A minibinder against a bacterial fibronectin type III domain

The binder covers a patch of beta strands and adjoining loops on a fibronectin type III domain-containing protein from Microbacteriaceae. This surface combines nonpolar side chains with charged residues and a glycine-rich loop.

The target sequence is MGLTAETGGGSGEVLLRWTQNPEPDVVSYIVLRATTPGGSLTQIGTVSRLEVTQFQYVPFVDSQATVAYYRVRAVDSAGQEGPKSTEVCGAAPGFSC

The starting design, a helical minibinder of 77 residues, is SAEELIEEFIRQQRERLKLLKERQGRLSPSALFFLGRNAFEEFAFEVLGSPEKRRNMGEIMREFARRLLALVREFAQ

The predicted pose of the binder on its target:
């Protein structure tokens, strides 16, 4: 999946990006966040797949972070959730992983 | 057509921006540039994958950039 995180410019901002799945039956992604490494995950958002393109980068902005630990999972057209990505640490301005 | 591709891409990016703004509140200028950069890269990848569109890549990318900038400015308010 290739999940990456970078510090945003605004307070609380972490900028997330991952590679869109090539499978045409993936329709959305779930973004998960924990406050500790390996910690309890909370869903913080979903992102719809873009239908006109394949092999794209999918962006997501978290605006309520300090230091956070992210994973992403794909969702297929039947509503089945794929495996969680590897964990990636992100830090908002003024913080560090 | 190239125009249809531009229009569809802009429509989907607008929807993505609306949902992010509704869920996360105002997006900072750096977040908007990040999202715009990502959209530009996504569109370029699509154009390069089409031999027909690749022949006119300069024109197509300039028009997309113009519309993408307008979209980003709309959400910067």
């Amino acid at each position: 999946m290739g999940l990456t995180a970078e510090t945003g410019g605004g307070s609380g901002e972490v900028l997330l990006r991952w590679t869109q799945n090539p499978e045409p039956d993936v329709v959305s992604y779930i973004v998960l966040r924990a406050t500790t490494p390996g910690g309890s995950l909370t869903q913080i958002g979903t992102v719809s797949r873009l239908e006109v393109t394949q092999f794209q980068y999918v962006p997501f902005v978290d605006s309520q972070a300090t230091v956070a630990y992210y994973r992403v999972r794909a969702v297929d057209s039947a509503g089945q959730e794929g495996p969680k990505s590897t964990e990636v640490c992100g830090a908002a301005p003024g913080f560090s992983c | 057509s190239a125009e249809e591709l531009i229009e569809e891409f802009i429509r989907q990016q607008r929807e993505r921006l609306k949902l992010l703004k509704e869920r996360q509140g105002r997006l900072s200028p750096s977040a908007l540039f990040f999202l715009g950069r990502n959209a530009f890269e996504e569109f370029a990848f699509e154009v390069l994958g089409s031999p027909e569109k690749r022949r006119n890549m300069g024109e197509i990318m300039r028009e997309f950039a113009r519309r993408l900038l307008a979209l980003v400015r709309e959400f910067a308010q």

All structures described here, and all gains, losses and neutral effects, are computed rather than measured. Initially, the binder's first helix lies against target L50, V52, P59 and F60. Its second helix covers target L15, P59 and V61 and forms salt bridges with E6 and R17. Each variant is made from the best design so far and compared with it.

Under L35V, the interface is predicted to become stronger, and the mutation is kept. The second-helix leucine rests on target P59 and V61, whereas valine touches only P59. Binder F34 now also reaches target L16, suggesting that the smaller neighbour lets the ring settle closer.

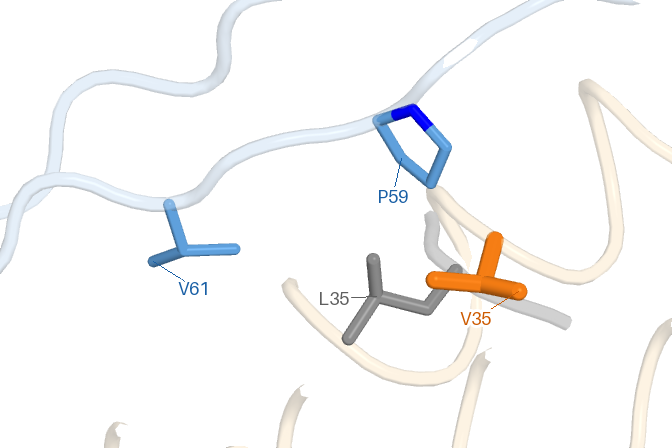
L35V beside target P59 and V61, with the old side chain in gray, the new in orange and target residues in blue. These views use one predicted model apiece and draw its polar contacts as dashes; the text counts only contacts that most of the models share.

S28I with E41L sends predicted affinity sharply down. Binder S28, in a loop, hydrogen-bonds to target E13, while second-helix E41 pairs with target R17 and leans on Y57. The variant cannot be placed reliably on the target. Nonpolar side chains can supply neither polar interaction, so either mutation could be responsible.

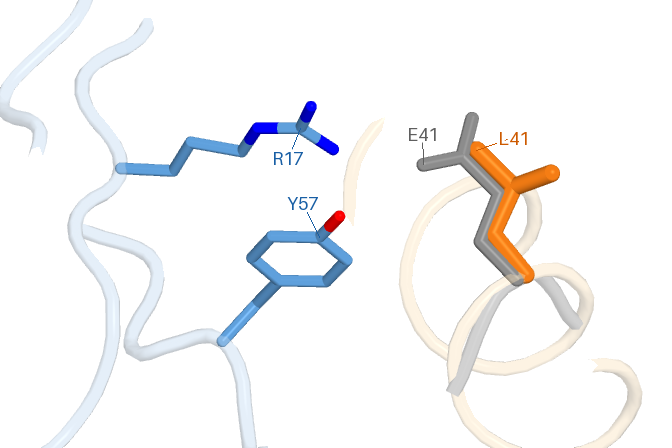
E41L with target R17 and Y57, the variant overlaid on the earlier design's pose.

Checked in silico, Q13N looks like an upgrade and is carried forward. Neither amide at this first-helix position touches the target consistently. Elsewhere, binder R23 gains a hydrogen bond to the target V61 backbone and binder F9 leaves target T53, but no direct contact explains the improvement.

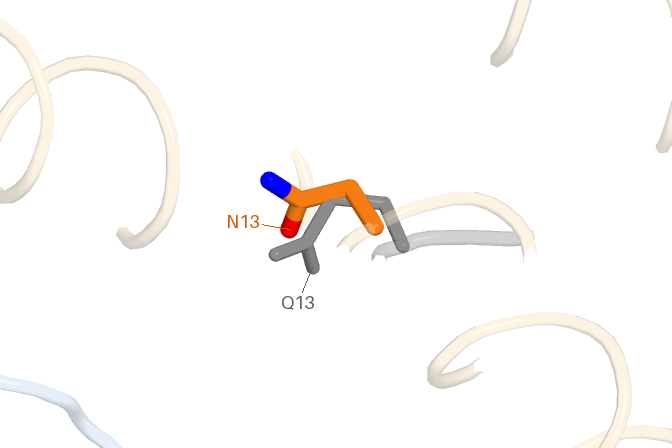
Q13N, with no target residue near enough to be drawn.

The E46K variant is predicted to bind about as well, and is not adopted. The second-helix glutamate only grazes target T53 and Q54, and lysine finds no lasting partner, so charge here probably matters little. The bond from binder R23 to target V61 disappears without evident net cost.

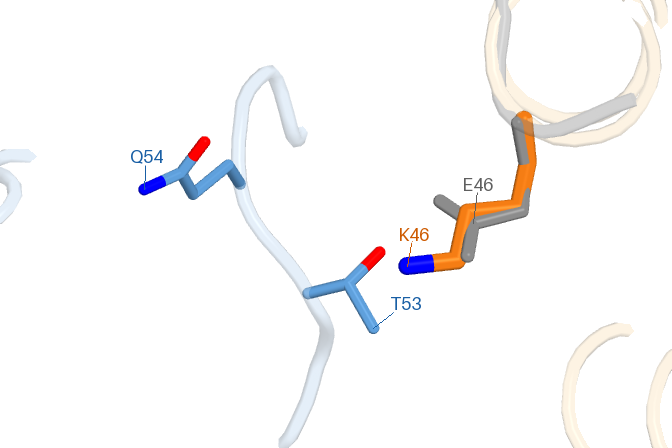
E46K near target T53 and Q54.

In silico, the affinity of E15Q with N38R declines relative to the best design so far. First-helix Q15 trades a faint contact with target L50 for packing and a backbone hydrogen bond at E51. In the second helix, R38 still touches target Y57, but replaces a hydrogen bond to target R17 with a nearby positive charge. Repulsion is a plausible cause, although neither mutation is tested alone.

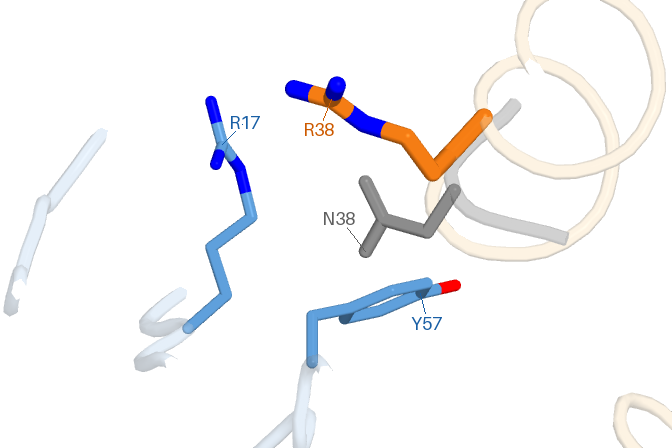
N38R beside target R17 and Y57.

Under F34M, the interface is expected to weaken. From the second helix, phenylalanine spans target E6, L15, L16, R17 and P59, while methionine retains only L15 and P59. A narrow, flexible chain apparently covers these strands less well than a flat ring.

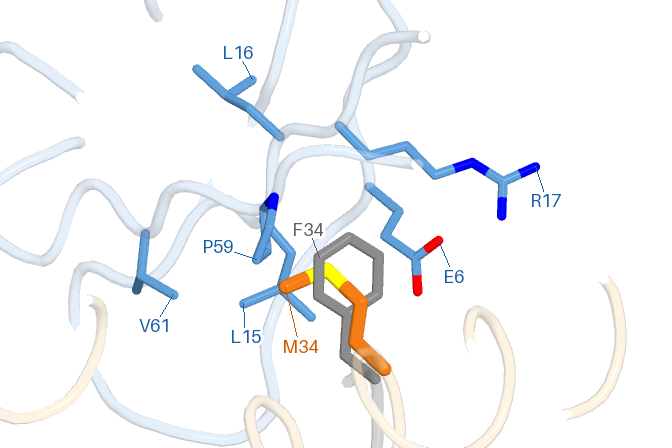
F34M among target E6, L15, L16, R17, P59 and V61.

F34Y registers a steep fall in predicted affinity. The broad contact of phenylalanine gives way to a complex with no dependable arrangement. Tyrosine adds only a hydroxyl, so the site around target L15 and P59 may lack either room or a polar partner for it.

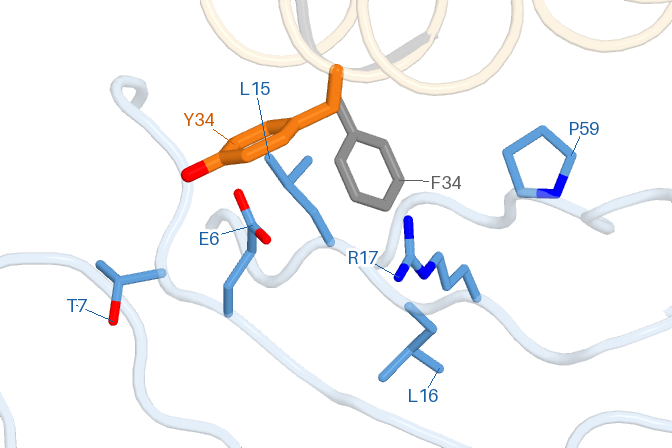
F34Y overlaid on the earlier design's pose, with target E6, T7, L15, L16, R17 and P59.

Assessed computationally, Q24I looks like a severe downgrade. The first-helix glutamine lies against target V61, and with isoleucine the binder's placement becomes uncertain. A branched side chain unable to form hydrogen bonds may be ill suited to the exposed backbone there.

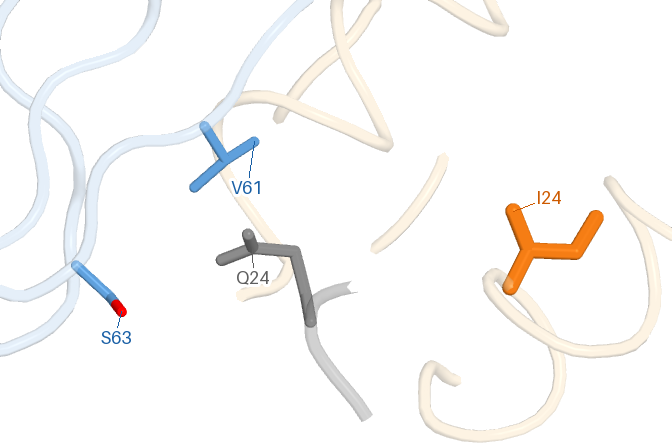
Q24I overlaid on the earlier design's pose, with target V61 and S63.

The L20Q variant is predicted to bind far worse. The first-helix leucine sits on target P59, whereas glutamine turns to V61 and hydrogen-bonds to its backbone. Binder R16 and R23 lose their bonds to the target backbone. New contacts with target L50 and V52 seem poor compensation for those bonds and the nonpolar cover over P59.

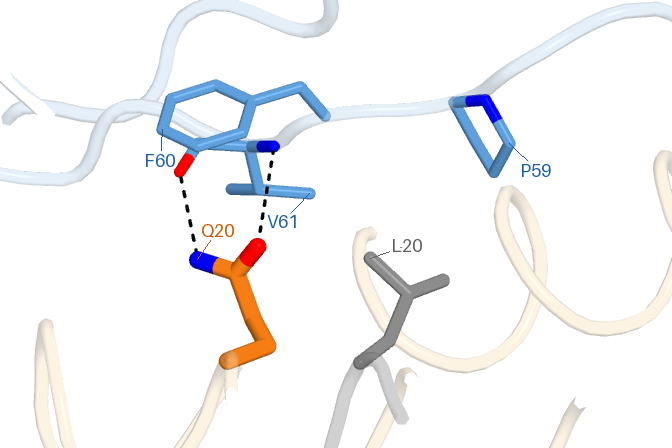
L20Q beside target P59, F60 and V61.

The computed affinity of F34L with E46D falls far below that of the best design so far, and no trustworthy binding mode emerges. Leucine removes the ring spanning the target strands, while aspartate shortens a side chain that only brushes target T53 and Q54. Earlier variants make F34L the likelier cause, though this pair does not isolate it.

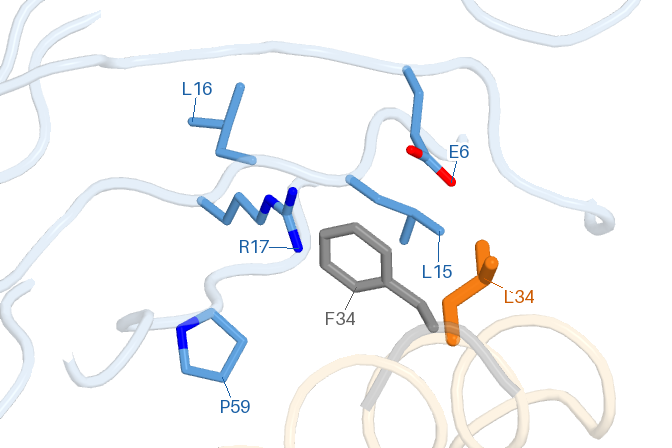
F34L among target E6, L15, L16, R17 and P59.

Under A31L, the modelled interface becomes much weaker. The second-helix alanine lightly touches target E13, L15 and V61. Leucine instead meets target P59, and the binder adopts a different pose, suggesting that the original fit leaves room only for a small residue.

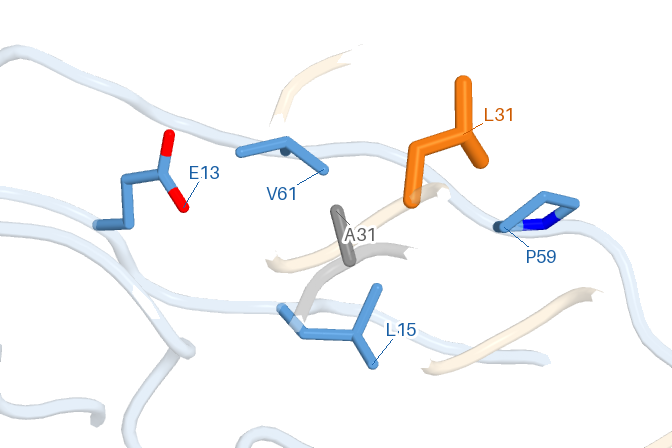
A31L with target E13, L15, P59 and V61.

F45M leaves predicted affinity essentially flat and is not retained. The second-helix phenylalanine contacts target F55, and methionine reaches both F55 and Y57. This part of the surface appears to accept either nonpolar side chain.

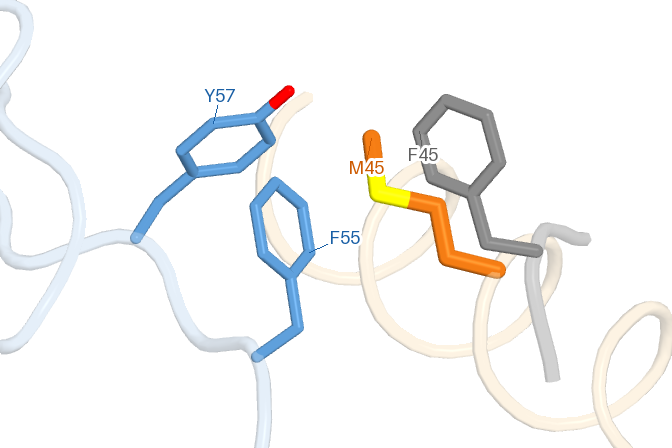
F45M beside target F55 and Y57.

Checked in silico, Q24N looks like an improvement and is kept. Asparagine preserves the glutamine's packing against target V61 and adds hydrogen bonds to the V61 backbone and to S63. The shorter amide seems to fit this strand end well.

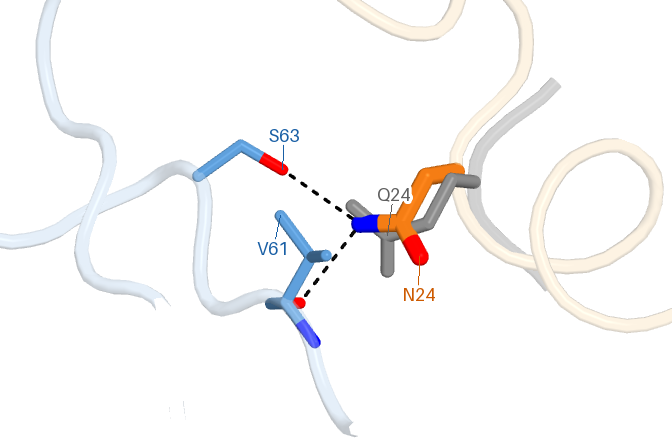
Q24N beside target V61 and S63.

The variant combining E15L and S30K is predicted to bind better, and both mutations are carried forward. Binder L15 rests on target L50, where glutamate has no stable contact. At the start of the second helix, K30 exchanges the serine's hydrogen bonds to target G9 and E13 for one to the T7 backbone, and lies along G8 and G9. Binder L27 also gains contact with target V61, and binder S28 with target G9. Added nonpolar contact and closer loop engagement may both help, but their contributions cannot be separated.

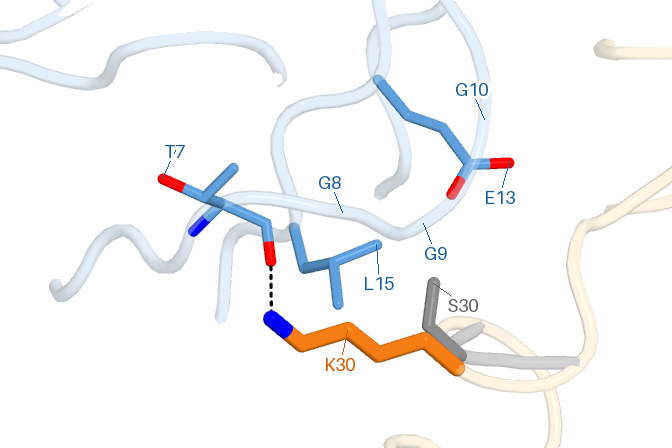
S30K with target T7, G8, G9, G10, E13 and L15.

In silico, the affinity of N24Q declines relative to the best design so far, so asparagine stays. The restored glutamine keeps the interactions with target V61 and S63 and even adds a bond to the S63 backbone. The contacts therefore do not explain the loss, although a longer side chain may cost more to hold still.

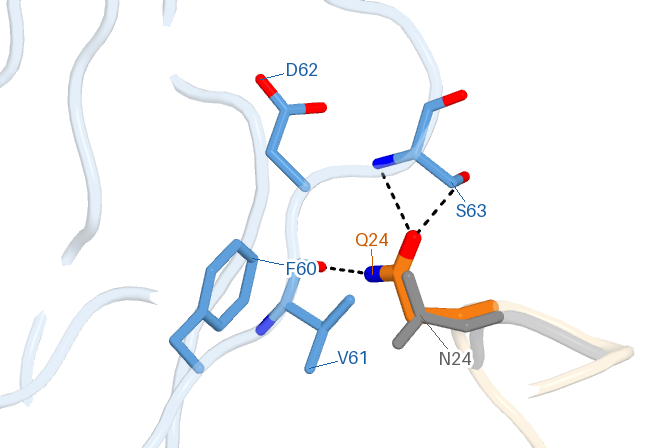
N24Q with target F60, V61, D62 and S63.

Under S28R with E42I, the interface is predicted to become far weaker. Binder S28 hydrogen-bonds to target G9 and E13, while second-helix E42 lies against target Q56 and Y57 and bonds to the Y57 backbone. The variant has no well-defined position on the target. Arginine may crowd the loop, and isoleucine cannot make the glutamate's hydrogen bond, but neither effect is isolated.

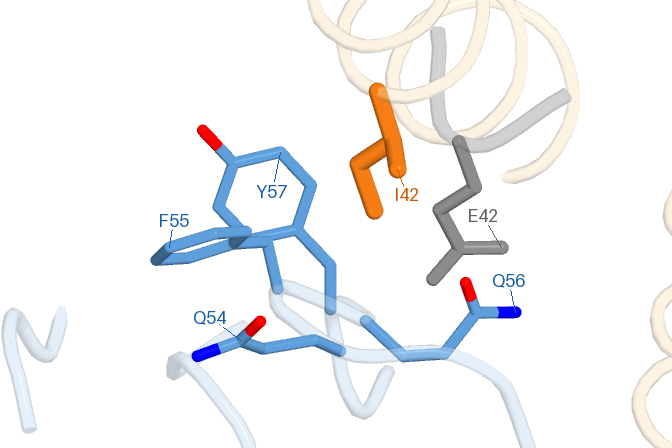
E42I with target Q54, F55, Q56 and Y57.

The best design overall carries Q13N, E15L, Q24N, S30K and L35V. It is predicted to bind far better than the starting design, through a confidently modelled interface.

Its sequence is SAEELIEEFIRQNRLRLKLLKERNGRLSPKALFFVGRNAFEEFAFEVLGSPEKRRNMGEIMREFARRLLALVREFAQ

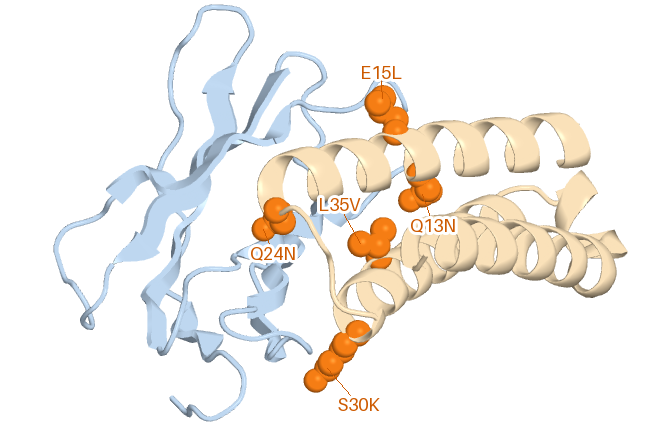
The whole final complex, with the target in pale blue, the binder in pale orange and side chains that differ from the start as orange spheres.

The predictions favor a closely fitted nonpolar core over target L15, P59 and V61. On the binder, this means phenylalanine at 34, leucine at 20, a small residue at 31 and valine rather than leucine at 35. Around the core, they favor asparagine at binder position 24, facing target V61 and S63. Leucine at binder position 15 against target L50 and lysine at binder position 30 along the glycine-rich loop are supported as a pair, while the preference for binder N13 remains unexplained.

The predictions also favor retaining binder S28 against target E13, and binder N38, E41 and E42 around target R17 and Y57, although this evidence comes from paired mutations. Binder positions 45 and 46 tolerate the single substitutions tried. The changes they disfavor are replacing the plain ring at 34, adding bulk at 31, making 20 polar, putting isoleucine at 24 and, probably, facing target R17 with a positive charge at binder position 38.